Target, the alpha/beta hydrolase fold-5 domain-containing protein of Reticulibacter mediterranei (possibly a single domain of it): MGGGMACEFVATHANVRGLLLYGTFPGCDLSRRKDLAVTLIYGTQDAVITPAMVTSARSKLPMQTRYVEISGGTHSFFGDYGPQDGDGQATISREEARLQILKASHVLFQQLEP

Starting antibody Fv, numbered sequentially along each chain: VH: QVQLVQSGAEVKKPGSSVKVSCKASGGSFLFFTISWVRQAPGQGLEWMGWINAYDGLKNYAQKFQGRVIITADESSNTAYMELNSLKSEDTAVYYCAKGYFFSSNGVIFEEGEENYIWGQGTMVTVSS VL: DIVLTQTPLSLPVSLGDQASISCRSSQSLDSGFFGNSLHWYLQKPGQSPKLLIYKVSNRASGVPDRFSGSGSGTDFTLKISRVEAEDLGVYFCSQEALFLPRTFGAGTKLELK

Folding the sequences together gives this model.
Amino acid sequence: MGGGMACEFVATHANVRGLLLYGTFPGCDLSRRKDLAVTLIYGTQDAVITPAMVTSARSKLPMQTRYVEISGGTHSFFGDYGPQDGDGQATISREEARLQILKASHVLFQQLEP
Amino acid sequence: QVQLVQSGAEVKKPGSSVKVSCKASGGSFLFFTISWVRQAPGQGLEWMGWINAYDGLKNYAQKFQGRVIITADESSNTAYMELNSLKSEDTAVYYCAKGYFFSSNGVIFEEGEENYIWGQGTMVTVSS
Amino acid sequence: DIVLTQTPLSLPVSLGDQASISCRSSQSLDSGFFGNSLHWYLQKPGQSPKLLIYKVSNRASGVPDRFSGSGSGTDFTLKISRVEAEDLGVYFCSQEALFLPRTFGAGTKLELK
């Protein structure tokens, strides 16, 4: 998703029906994929992929894209790696953020169920 | 359709290491995860770990932490599992298996059964 | 980790019998990250596991309609309406969750009486 190759894969494969984005945005234009269910999850304290960057990227995503803001979350909450240099300071626990991420992700899975 | 082809059977002595390869064809492994699973004779399946070749994200089962190294080589479309300090209890068939694409950046959801493909297995026998 | 408990561990049958295999999970799968992420595999001697049913009830390509899956929450069932010789082997259930270990049932050996 962060690299052009991953985004290009999604853009060119019609059998891709869903896309979750964790603290990132696409490197290419997916706005015309009206058949693609997208949920973009980001943290308000993410200093690597800031909310302003997410706002600027909205035009590259389908109109029906769901944006989920994790109040107090940082970039490192979206991975199995610890704090990153240049990331913000969290105002919620990793477990609290994980529960919100799971709930948002589950909503997308439910949209993709036949 | 993606296929996973593994390296051939190996006979190893206790204390040595083994490195099993898993080559993908019919699609780039950058767009899915590879899991490693083993099966001792007459026993069930045991997950060892997974890798995403796109960003290098990986996770190891606690039982194998410190003994297993899972790697990927993009240029050859091949994943590897290396198990060190072999014991007779490590005698098993080792499988690689395709899973969903997931990384620290997100998840891609494809329709259908393509996320459940397994390699043919590699028998590793550890005996003195 | 989610523990999957299969019953029975051995299921002797005659050809043409109906067979039923249970898989119980230690936690509800309805609220898991991937939702209905319970799958069934058949492993024949000397072969890798082959997907039969994914996401509880979806038959994989080439799987005959005598195989069906059902269940929700913690209780799942694989049924074979009329056992044929090619159905013999070990059946196991599996589940997956994001960033967590995949787990497997211990297996059910379907064998001739």

All structures and binding effects here are model predictions, and experiments might show something different.

## Variant 1: VH 107 and VL 34

VH V107K with VL F34I is predicted to destabilize the complex. In the parent, VH Val107 in CDR-H3 pairs its backbone with the target's strand at Leu20, while its side chain rests against target Leu20 and Tyr22. VL Phe34 touches target Phe109. The variant has no reliable binding geometry. A charge on a hydrophobic patch is a plausible cause, though the smaller side chain at VL 34 could contribute.

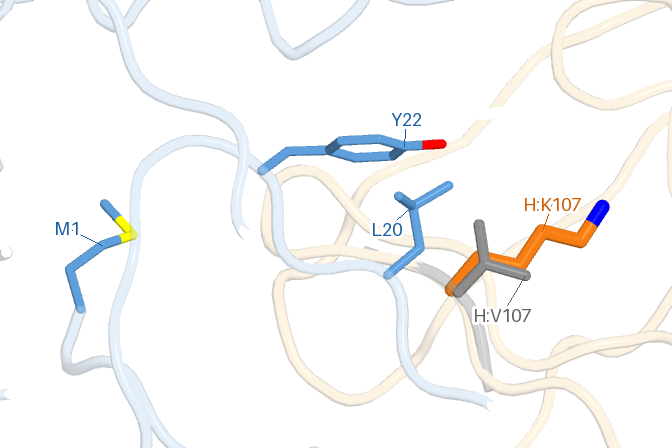
VH V107K near target Met1, Leu20 and Tyr22, with the old side chain gray, the new one orange and target residues blue. The close-ups each come from a single predicted structure, whose polar contacts are dashed; the discussion ignores those that don't recur across predictions.

## Variant 2: VH 111 and VL 32

VH E111D with VL G32F leaves predicted binding about the same. The shorter VH Asp111 keeps the salt bridge to target Arg17 and the backbone hydrogen bond to target Asn15. VL 32 bonds to target His106 through its backbone, which phenylalanine does as glycine did. VH Phe109 loses touch with target Phe109, at no evident net cost. The parent stays.

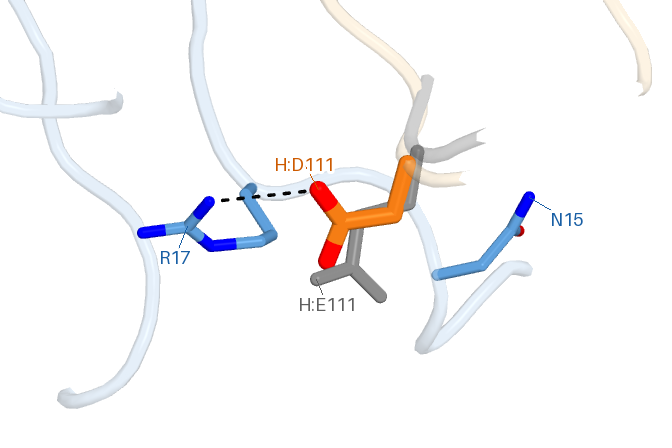
VH E111D with target Asn15 and Arg17.

## Variant 3: VH 105 and VH 111

With VH N105G/E111D, computed binding goes down. The parent's VH Asn105 touches target Met1 and pairs its backbone with target Tyr22, but the variant cannot be placed with confidence. Since Asp111 was tolerated in variant 2, suspicion falls on Gly105, which removes a side chain and may loosen the loop.

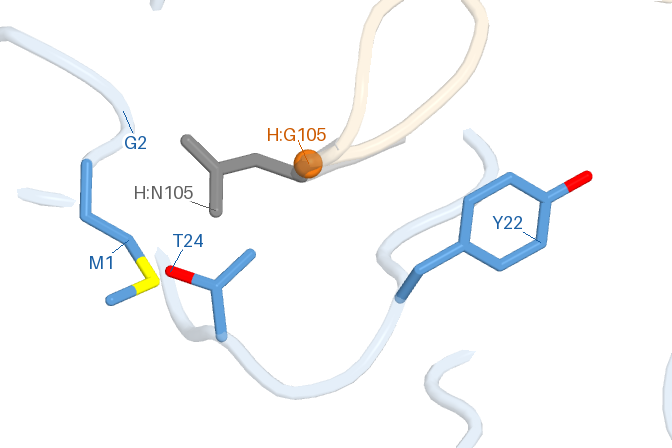
VH N105G with target Met1, Gly2, Tyr22 and Thr24.

## Variant 4: VH 106 and VL 34

VH G106I with VL F34Y makes predicted binding much stronger. VH Gly106 only skimmed the target's strand, whereas isoleucine sits against target Leu21. Its neighbor VH Asn105 gains a further hydrogen bond to the backbone of target Tyr22 and a contact with target Thr24. VL Tyr34 has less contact with target Phe109 than phenylalanine had.

A hydrophobic, beta-branched residue suits strand pairing, so Ile106 is the likelier source of the gain, although the mutations are not separated. Both are carried forward in the new parent.

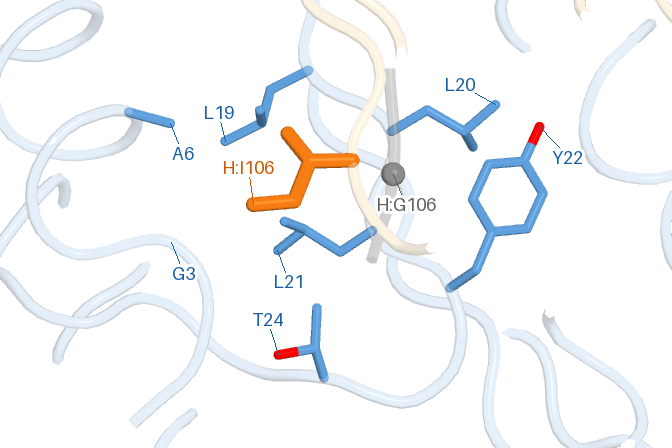
VH G106I beside the target segment from Leu19 to Tyr22.

## Variant 5: VH 54 and VH 57

Predicted binding is weaker for VH Y54W/L57G, both in CDR-H2. VH Tyr54 touches target Ala6 and hydrogen-bonds to the backbone of target Gly3. Tryptophan spreads over target Gly2, Met5 and Ala6 but loses that bond. VH 57 makes no lasting target contact as either residue, and VL Tyr34 settles against target Phe109. The cost may lie in the missing hydroxyl or in a more flexible loop.

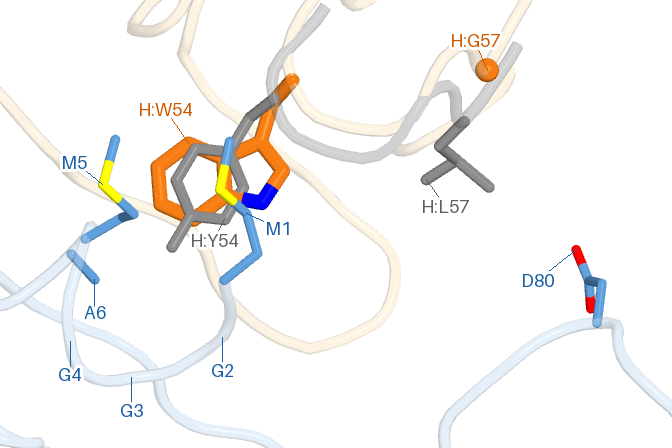
VH Y54W/L57G near the target's N-terminal residues, Met1 to Ala6.

## Variant 6: VH 31 and VL 30

VH F31L with VL D30H has no clear effect on computed binding. VH Leu31 keeps the phenylalanine's contacts with target Met5 and Phe9 and adds Ala6, while VH Leu30 also reaches Met5. This helical surface apparently accepts an aliphatic side chain as well as a ring. VL His30 gives up the backbone hydrogen bond that aspartate made to target His106. Neither mutation is kept.

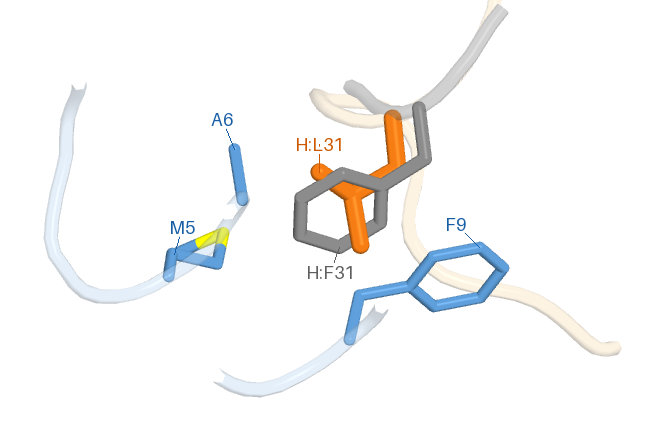
VH F31L with target Met5, Ala6 and Phe9.

## Variant 7: VH 104 and VH 109

Computed binding goes down sharply with VH S104G/F109D. In the parent, VH Phe109 pairs its backbone with target Arg17 and Gly18, and its ring lies among target Gly18, Leu108, Phe109 and Leu112. VH Ser104 has only marginal contacts. No dependable bound arrangement emerges for the variant. Putting a carboxylate in that hydrophobic pocket is the likeliest cause, though Gly104 may add to it.

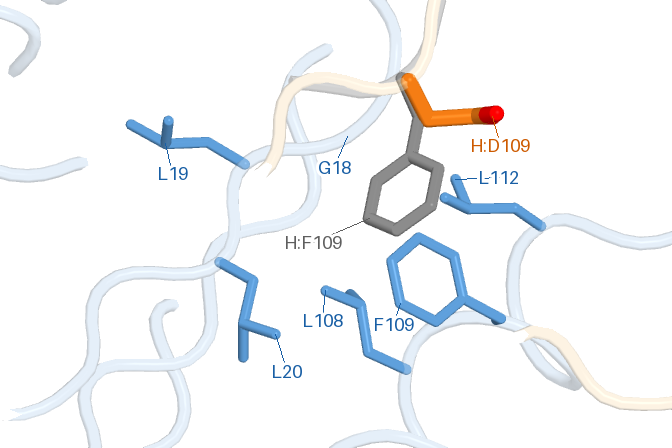
VH F109D with target Gly18, Leu108, Phe109 and Leu112.

## Variant 8: VL 32 and VL 98

VL G32W/L98E weakens predicted binding. VL Trp32 loses the backbone hydrogen bond to target His106. In CDR-L3, VL Leu98 lay against target Phe109, whereas glutamate leaves that ring and only grazes target Tyr22. A new contact between VL Phe33 and target Ile101 does not compensate. Either mutation could be responsible, but a charged side chain is a poor match for an aromatic face.

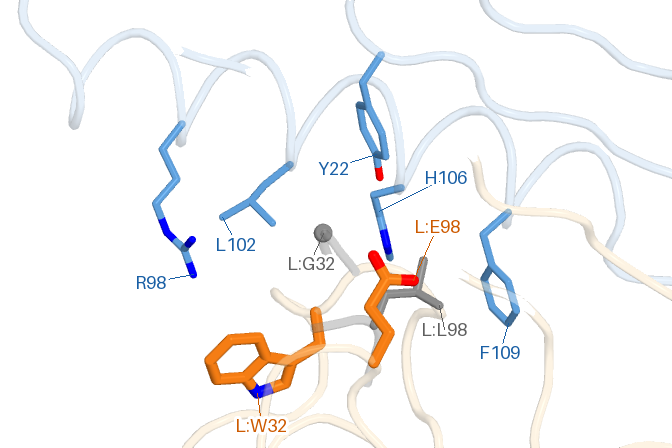
VL G32W/L98E with target Tyr22, His106 and Phe109.

## Variant 9: VH 106 and VH 108

VH I106T/I108H is predicted to destabilize the complex severely. The parent's VH Ile106 covers target Leu21, and VH Ile108 fits among target Phe9, Val10 and Val16. With both made more polar, the binder's position on the target becomes uncertain. These nonpolar sites probably need hydrophobic partners, though the loss cannot be divided between them.

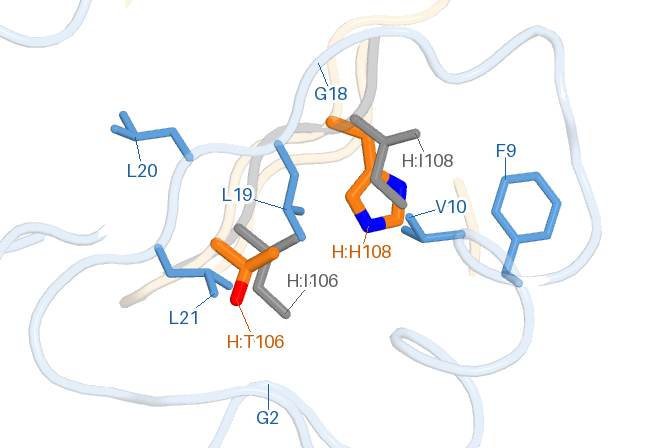
VH I106T/I108H with target Phe9, Val10 and Leu21.

## Variant 10: VL 32 and VL 34

Predicted binding is essentially unchanged by VL G32F/Y34F, and the parent stays. VL Phe32 again preserves the backbone bond to target His106. VL 34 goes from a faint contact with target Phe109 to no persistent one. Undoing F34Y has no apparent cost here, which supports VH Ile106 as the main contributor in variant 4.

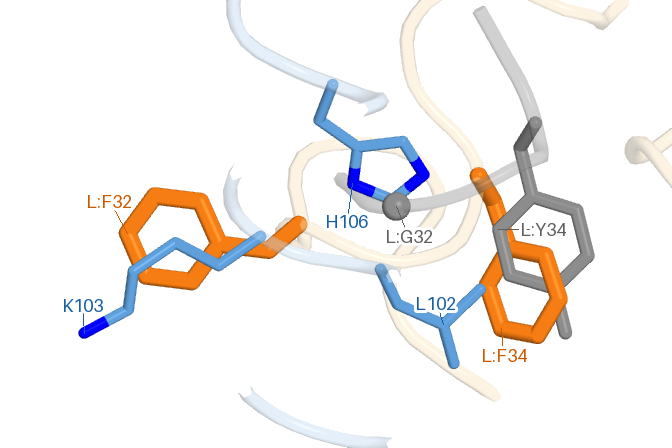
VL G32F/Y34F near target Leu102, Lys103 and His106.

## Variant 11: VH 108 and VL 34

For VH I108T with VL Y34F, computed binding goes down. Threonine keeps the beta branch, but it loses isoleucine's contact with target Phe9 and only brushes target Val10, Val16, Gly18 and Leu19. VL 34 stays marginal, and VL Phe33 picks up target Ile101. Because Y34F was tolerated in variant 10, the smaller, more polar Thr108 probably accounts for the loss.

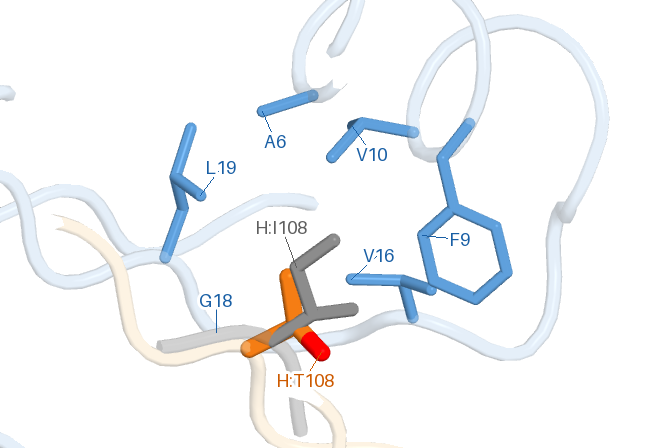
VH I108T with target Phe9, Val10 and Val16.

## Variant 12: VH 30 and VH 105

Predicted binding is far weaker with VH L30K/N105L. VH Leu105 retains the backbone pairing with target Tyr22 but loses asparagine's additional hydrogen bond there and its contact with target Thr24. VH Ile108 also slips off target Val10. VH Lys30 forms a salt bridge to target Glu8, and VH Phe31 and Phe101 gain contacts. These peripheral gains seem unable to offset a disturbed CDR-H3, though Lys30 may itself help shift the binder.

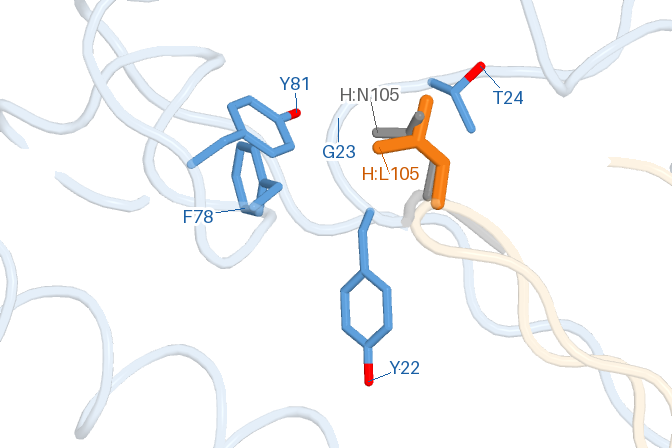
VH N105L with target Tyr22, Gly23 and Thr24.

## Variant 13: VL 35 and VL 98

VL G35D/L98F is predicted to stabilize the complex. VL Gly35 scarcely reached target Phe109, while aspartate lies against it. VL Phe98 keeps leucine's contact with the same ring and offers a broader, aromatic surface. Fuller coverage of target Phe109 may explain the gain, which comes despite Asp35 sitting near the like-charged target Glu113 and VL Asp30 losing its bond to target His106. Neither mutation is isolated, and both pass into the new parent.

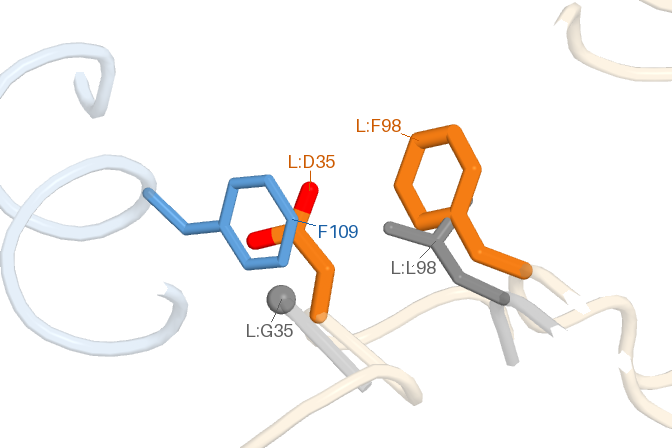
VL G35D/L98F with target Phe109.

## Variant 14: VH 31 and VH 105

VH F31Y/N105G brings a large drop in computed binding. VH Tyr31 keeps the contacts with target Met5 and Phe9. VH Gly105 holds the backbone pairing with target Tyr22 but, like leucine, loses the additional hydrogen bond and target Thr24.

Elsewhere, VH Tyr54 leaves target Ala6, VH Ile108 leaves target Phe9, and VH Glu111 loses its salt bridge to target Arg17. New contacts from VH Phe101 and Glu110 do not make up for this. The pattern suggests that Asn105 helps seat the whole loop.

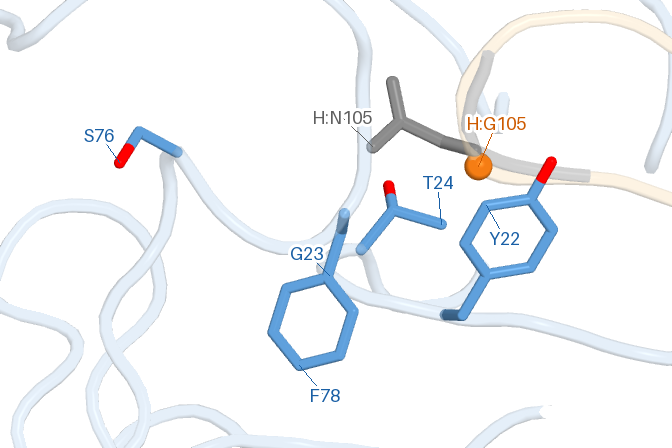
VH N105G with target Tyr22, Gly23 and Thr24.

## Variant 15: VL 35 and VL 99

With VL D35G/F99G, predicted binding is weaker. Returning VL 35 to glycine removes most of its contact with target Phe109, and VH Tyr54 loses target Met5. VL 99 has no stable target contact as either residue, but its ring may support CDR-L3. The result fits a useful role for Asp35 without establishing one.

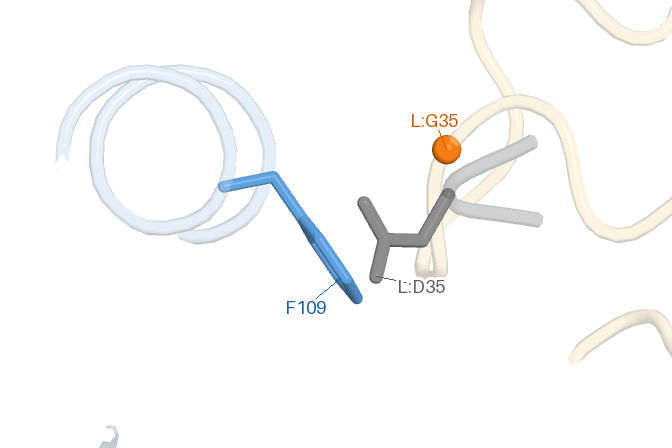
VL D35G with target Phe109.

## The resulting design

The best design is variant 13, which carries VH G106I and VL F34Y/G35D/L98F. Its predicted binding is much stronger than the starting design's, and its interface is modelled with moderate confidence.

Final sequence: VH: QVQLVQSGAEVKKPGSSVKVSCKASGGSFLFFTISWVRQAPGQGLEWMGWINAYDGLKNYAQKFQGRVIITADESSNTAYMELNSLKSEDTAVYYCAKGYFFSSNIVIFEEGEENYIWGQGTMVTVSS VL: DIVLTQTPLSLPVSLGDQASISCRSSQSLDSGFYDNSLHWYLQKPGQSPKLLIYKVSNRASGVPDRFSGSGSGTDFTLKISRVEAEDLGVYFCSQEAFFLPRTFGAGTKLELK

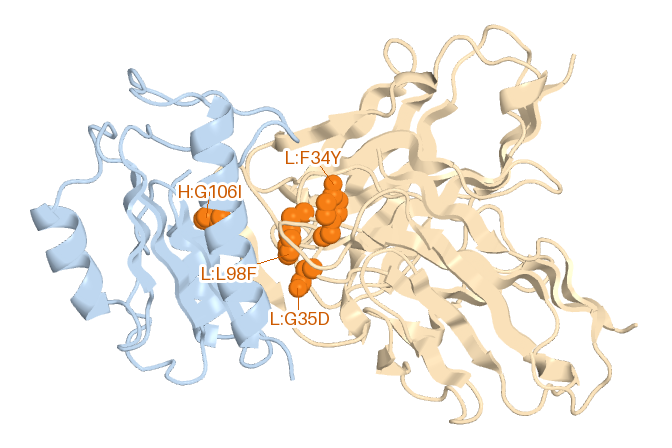
The final complex, with the target pale blue, the binder pale orange and side chains that differ from the start as orange spheres.

## What this target favors

The predictions favor a CDR-H3 that runs along the target's strand, with backbone bonds from VH 105, 107, 109 and 111 to target Tyr22, Leu20, Arg17/Gly18 and Asn15. They favor asparagine at VH 105, since every replacement lowers computed binding, albeit always alongside another mutation. Hydrophobic side chains should follow: VH Ile106 against target Leu21, Val107 against Leu20, Ile108 among Phe9, Val10 and Val16, and Phe109 over Gly18 and Leu112. Either acidic residue at VH 111 can meet target Arg17.

On one flank, the target's Met5, Ala6 and Phe9 suit phenylalanine or leucine at VH 31 and a hydrogen-bonding tyrosine at VH 54. On the other, VL Phe33 covers target Leu102 and Ser105, while VL Asp35 and Phe98 are favored as a pair against target Phe109. VL 34 accepts phenylalanine or tyrosine.

The predictions argue against polar or charged side chains at VH 106 to 109, a charge at VL 98, and new peripheral contacts gained at the expense of the CDR-H3 fit.